The starting design is an 82-residue helical minibinder modelled against the bulb-type lectin domain of At4g03230, a G-type lectin S-receptor-like serine/threonine-protein kinase from Arabidopsis thaliana. All structures and binding outcomes here are computed, not measured.

Target: FVAVQDSKTLFKGSTLINDSHGETLVSAGQRFELGFFTPNGSSDERRYLGIWFYNLHPLTVVWVANRESPVLDRSCIFTISKDGNLEVIDSKGRVYWDTGVKPSSVSAERMVKLMDNGNLVLISDGNEANVVWQS

Starting design: SRERLRELRRKARELRREFRRAAREALAAGGGEDAELRFLEAAARIVQSKFSVEEWEELLLGGFNVFREMRRVYEEELPALQ

Folding the sequences together gives this model.
Amino acid sequence: FVAVQDSKTLFKGSTLINDSHGETLVSAGQRFELGFFTPNGSSDERRYLGIWFYNLHPLTVVWVANRESPVLDRSCIFTISKDGNLEVIDSKGRVYWDTGVKPSSVSAERMVKLMDNGNLVLISDGNEANVVWQS
Amino acid sequence: SRERLRELRRKARELRREFRRAAREALAAGGGEDAELRFLEAAARIVQSKFSVEEWEELLLGGFNVFREMRRVYEEELPALQ
């Protein structure tokens, strides 16, 4: 249990958000939230990974990961893959979205952080100055 | 739906001016982390007042990156108020 409701921002090698469990990631100052959502009024219950303002109603999304590849069930997870990319992937191994950055070296660790300004960053070697991807 | 997305994008282009005004007001009320929070809250209200939830989500799924727009506007206004 690594990514759910934990205000900690750095995770490696594990499932960060499991849609079947309703998990989300909240920024340290509780300003933004990352999770799966279904657009309002969607009849086919499409699931997208997005970032929205924390505790603001109606849900006000500011970024969408898999906008071109909607998921049609709740089987997807958000994870850091073995090659150090962020991914939205289902239980059958289909990748709906990834960051597409160069694979990490064997000795390098990558972690993800949702910043209080809404930026989602992929960080190398536990150093917030080493940003390899951002939303 | 292509025609509708183009219409939503025209409406969204006006957001930059409104965000800029919100950033200036947020910074004028005091600096620091509180100013960024005030701006983000004001920007959220502007989006909610200008678009229905469905319109906004359609715009985002069409590729509009409001986060980058808000960040760019805020950063541009910070030096202008120094």

On binder helix 2, Leu40 and Ala44 rest against target Phe32 and Phe53. Helix 3 runs past target Pro39 and Asn40 and sets Leu60 and Leu61 against target Val61 and Val64. Helix 4 meets target Val62 and the target's Asn117 to Asn119 segment. Residues belong to the binder unless marked as the target's.

## Step 1: Helices 3 and 4 and the tail

Glu57Leu/Val66Ile/Arg71Met/Ala80Glu is predicted to bind more loosely than the start, which remains our working design, the best so far. Leu57 adds nonpolar contacts but cannot keep glutamate's hydrogen bond to the backbone of target Asn40. Ile66 leaves target Val62, Met71 lacks arginine's bond to target Asn119, and position 80 stays off the interface. Any of these losses could contribute.

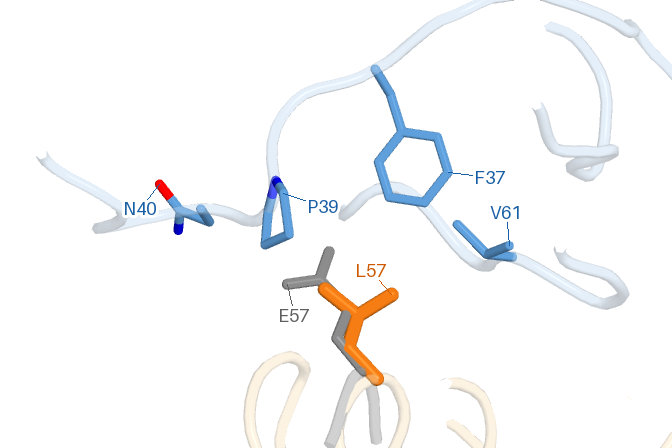
Glu57Leu beside target Phe37, Pro39, Asn40 and Val61, with the old side chain gray, the new one orange and the target blue. In every panel, a dashed line is a polar contact in that particular model; only those that persist from model to model count as bonds in the text.

## Step 2: Helices 2 and 4

Upon Leu40Gln/Val66Pro/Phe67Tyr/Arg68Glu, the complex is expected to form far less readily, and the changes are dropped. Gln40 still meets target Phe32 and adds a backbone hydrogen bond with target Asp116. Tyr67 loses target Asn117, while Glu68 makes no lasting contact. Pro66 still touches target Val62, but proline lacks a backbone NH and can distort a helix, making it a plausible, unproven cause.

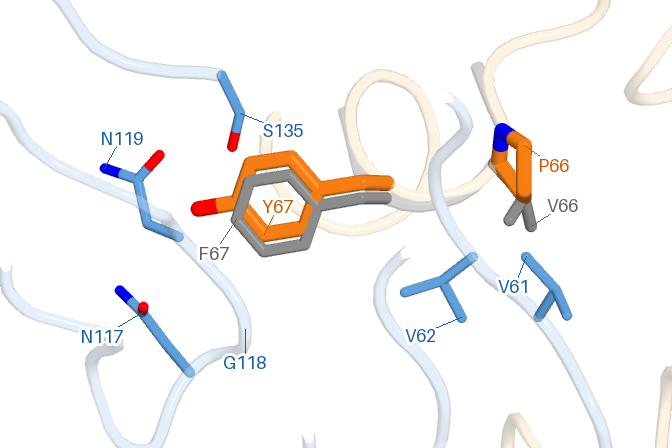
Phe67Tyr and Val66Pro near target Val62, Asn117, Gly118 and Asn119.

## Step 3: Helix 2 and a loop

With Leu40Tyr/Gln48Leu/Asn65Met, predicted affinity worsens, so the working design stands. Tyr40 trades target Phe32 for target Asn117. Leu48 touches target Leu56 and Thr60 but gives up glutamine's hydrogen bonds to target Thr60 and the backbone of target Pro58. Met65 stays clear. The new packing apparently fails to repay what helix 2 loses.

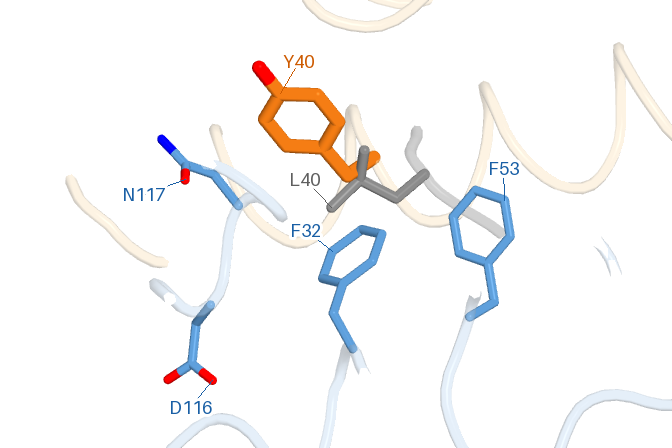
Leu40Tyr among target Phe32, Phe53, Asp116 and Asn117.

## Step 4: Position 61

Relative to the working design, Leu61Tyr seems to strongly disfavor the modelled complex, and is discarded. Leucine, on helix 3, nestles among target Tyr48, Val64 and Arg67. Of these, tyrosine keeps only Val64 and turns toward target Phe37 and Pro39, while Val53 and Glu54 lose contacts further along the helix. The site probably suits a compact aliphatic group better than a long ring.

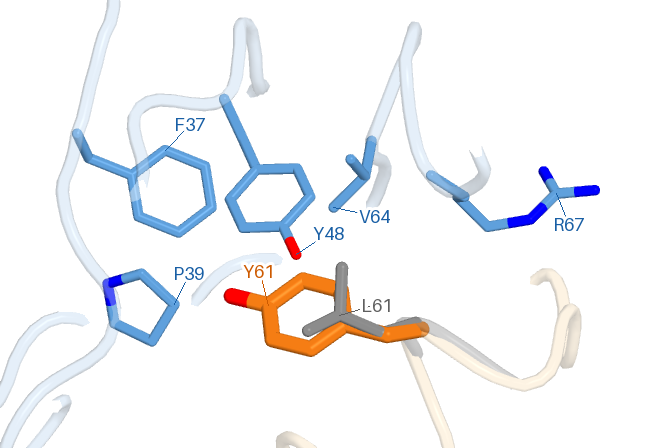
Leu61Tyr with target Phe37, Pro39, Tyr48, Val64 and Arg67.

## Step 5: Positions 53, 67 and 71

I'd call Val53Gln/Phe67Gln/Arg71Met a predicted winner for binding, and it becomes the working design. Gln53 keeps target Asn40 but leaves target Pro58. Unlike phenylalanine, Gln67 can hydrogen-bond through its side chain, and it reaches the backbone of target Asn117. Met71 lies against that same asparagine, replacing arginine's bond to target Asn119. The backbones of Val66 and Gln67 also bond to that of target Val62. Helix 4 may sit better, though no single change can claim the credit.

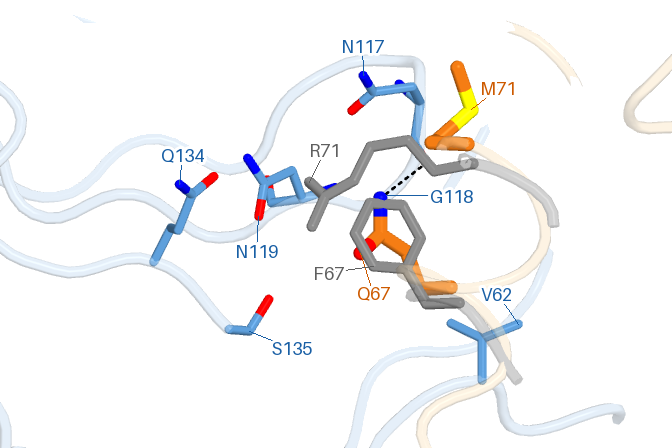
Phe67Gln and Arg71Met near target Val62, Asn117, Gly118 and Asn119.

## Step 6: Position 49

Ser49Arg is computed to be affinity-neutral and is not kept. Neither side chain holds a contact with the target from this spot on helix 2, which probably explains why the added size and charge matter so little.

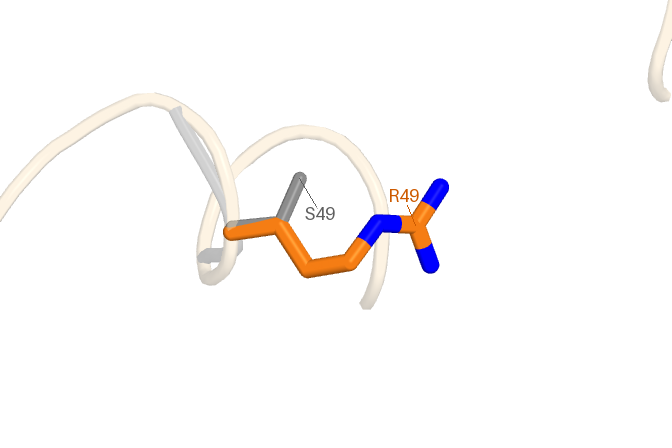
Ser49Arg, with no target residue near enough to draw.

## Step 7: Position 71

Met71Gln is predicted to bind on par with the working design, so methionine stays. Glutamine loses the packing against target Asn117 at no evident cost, suggesting that this contact is dispensable or offset by shifts elsewhere.

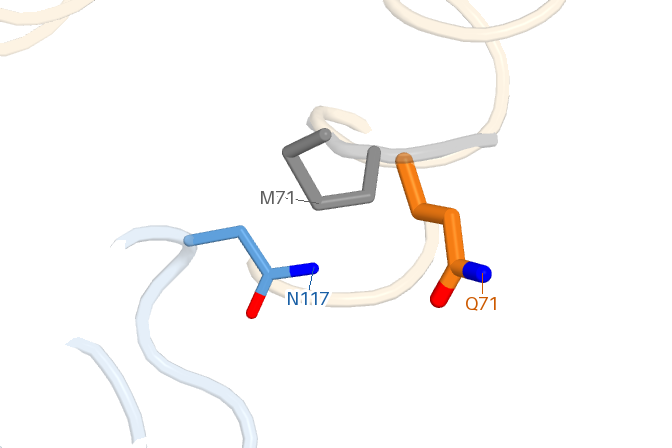
Met71Gln beside target Asn117.

## Step 8: Position 66

Upon Val66Tyr, the modelled complex forms about as readily, and valine is retained. Tyrosine still touches target Val62 and extends to target Phe53, but the backbone hydrogen bond from position 66 disappears. Extra aromatic contact may simply balance that loss.

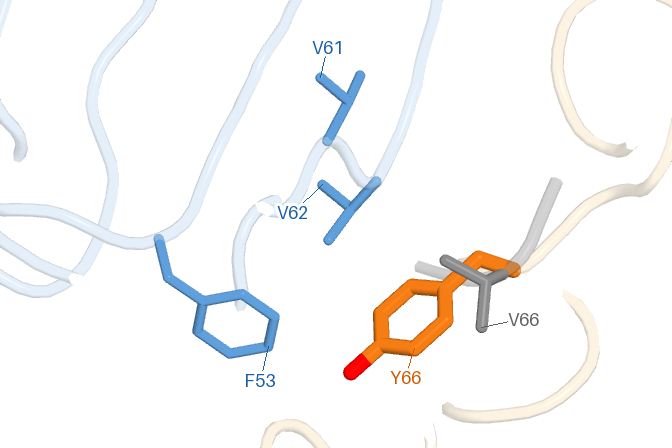
Val66Tyr with target Phe53, Val61 and Val62.

## Step 9: Position 67

With the reversion Gln67Phe, predicted affinity is maintained, and the working design keeps glutamine. Phenylalanine loses the hydrogen bond to target Asn117 but preserves the backbone bond with target Val62 and the packing against target Val62, Gly118 and Asn119. Glutamine's side-chain bond alone is therefore unlikely to explain step 5.

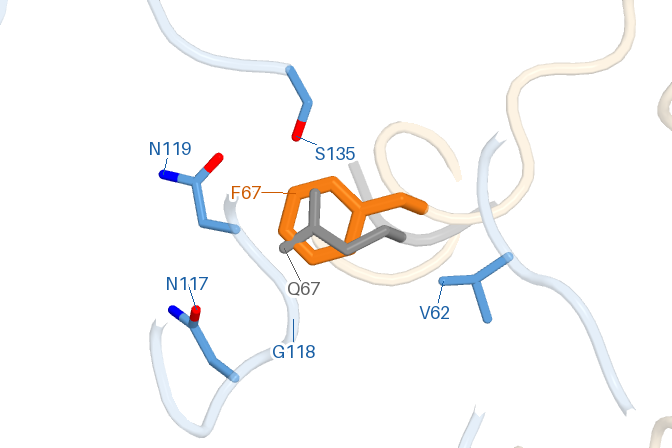
Gln67Phe near target Val62, Asn117, Gly118 and Asn119.

## Step 10: Position 53

Relative to the working design, Gln53Val seems to leave predicted complex formation unaffected, and is not adopted. Both residues touch target Asn40, and valine regains target Pro58. Each residue introduced in step 5 thus proves individually replaceable. Removing Arg71 may be what helps, but no variant isolates that.

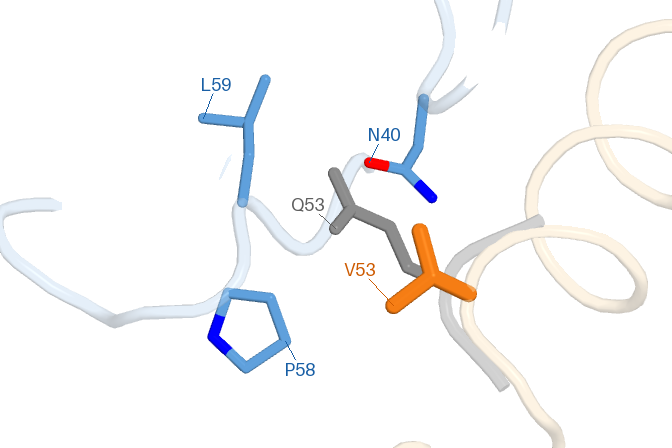
Gln53Val beside target Asn40, Pro58 and Leu59.

## Step 11: Positions 53, 62 and 68

I'd call Gln53Phe/Gly62Tyr/Arg68His a loser for predicted binding, by a wide margin, and it is set aside. Phe53 spreads across target Pro39, Asn40 and Gly41, while Glu57 loses its bond to that loop and Leu61 leaves target Val64. Tyr62, like glycine, only grazes target Arg67, and His68 keeps arginine's bond to the backbone of target Ser135. The new rings may displace helix 3, though their effects cannot be separated.

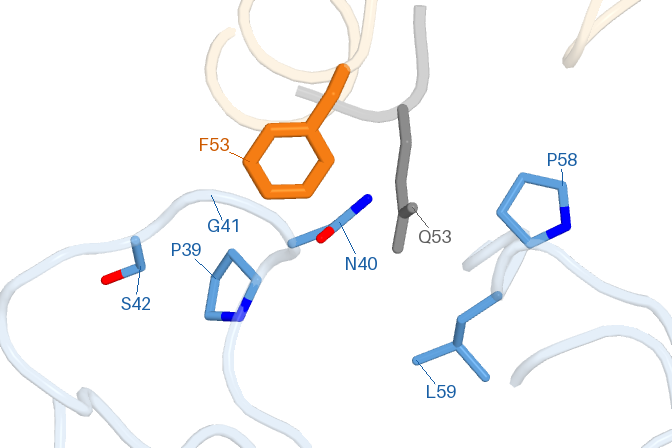
Gln53Phe near target Pro39, Asn40, Gly41 and Pro58.

## Step 12: Helices 2 and 3

Leu37Lys/Glu41Asp/Gln53Val/Glu57Gln comes out affinity-neutral in the prediction and is not carried forward. Lys37 still lies against target Arg31, Asp41 makes no lasting contact, and Val53 again reaches target Pro58. Gln57 preserves the hydrogen bond to the backbone of target Asn40. Read alongside step 1, this suggests that hydrogen bonding matters more than charge at position 57.

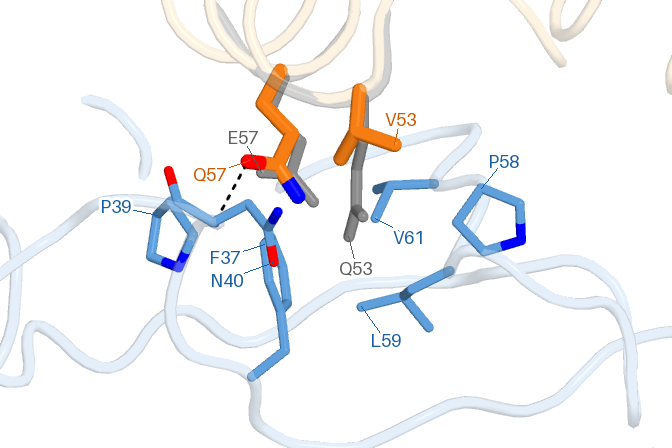
Glu57Gln and Gln53Val with target Phe37, Pro39, Asn40 and Pro58.

## Step 13: Position 47

Val47Ile is predicted to bind slightly more tightly and becomes the working design. Valine, on helix 2, scarcely reaches target Thr60, whereas isoleucine settles against it. Other contacts are unchanged, so the extra carbon probably fills a small gap.

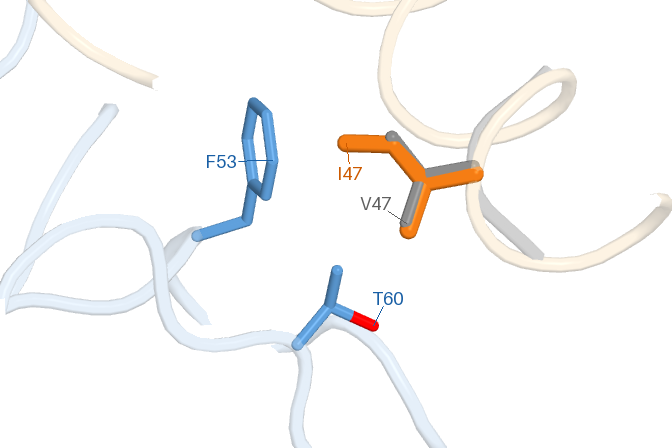
Val47Ile beside target Phe53 and Thr60.

## Step 14: Positions 33, 37, 56 and 62

Upon Glu33Asp/Leu37Lys/Trp56Leu/Gly62Asn, the complex is expected to form slightly more readily, and the changes are kept. Leu56 exchanges tryptophan's hydrogen bond to the backbone of target Val61 for packing against target Thr60. Asp33 and Lys37 only brush target Arg31, which now forms a salt bridge with Glu36, and Asn62 hardly meets target Arg67. Glu57 gains target Phe37 and Leu60 gains target Val64. A smaller residue 56 may let helix 3 sit closer, but it is not tested alone.

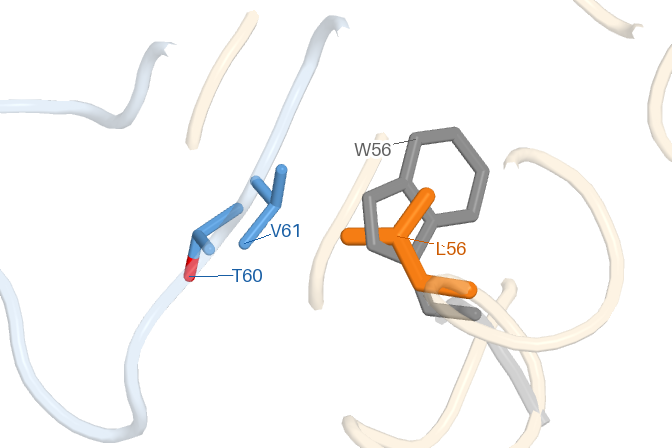
Trp56Leu beside target Thr60 and Val61.

## The resulting design

The design from step 14 is the best overall and is predicted to bind far better than the start. It carries Glu33Asp/Leu37Lys/Val47Ile/Val53Gln/Trp56Leu/Gly62Asn/Phe67Gln/Arg71Met.

Final design: SRERLRELRRKARELRREFRRAAREALAAGGGDDAEKRFLEAAARIIQSKFSQEELEELLLNGFNVQREMMRVYEEELPALQ

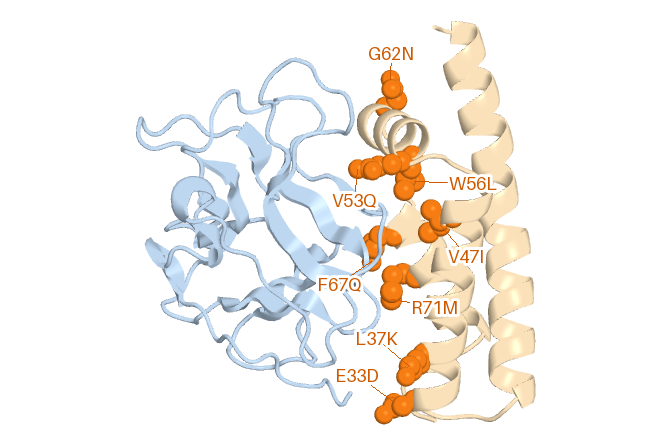
The final complex, with the target pale blue, the binder pale orange and the side chains that differ from the start as orange spheres.

## What this target wants

The predictions favor a closely fitted nonpolar core. Leu40, Ala44, Ile47 and Met70 cover target Phe32 and Phe53, while Ile47, Leu56, Leu60, Leu61 and Val66 line the target's Thr60 to Val64 stretch. Single changes give the clearest support to leucine at 61 and, more modestly, isoleucine at 47.

Around that core, the favored designs keep hydrogen-bonding side chains: glutamine at 48 for target Pro58 and Thr60, and glutamate or glutamine at 57 for target Asn40. Position 67 accepts glutamine or phenylalanine, 53 glutamine or valine, and 71 methionine or glutamine.

The predictions argue against tyrosine at 61. Less certainly, because the evidence comes from combined changes, they also disfavor proline at 66, aromatic rings at 53 and 62, replacing Leu40 with glutamine or tyrosine, and leucine in place of the hydrogen-bonding residues at 48 and 57.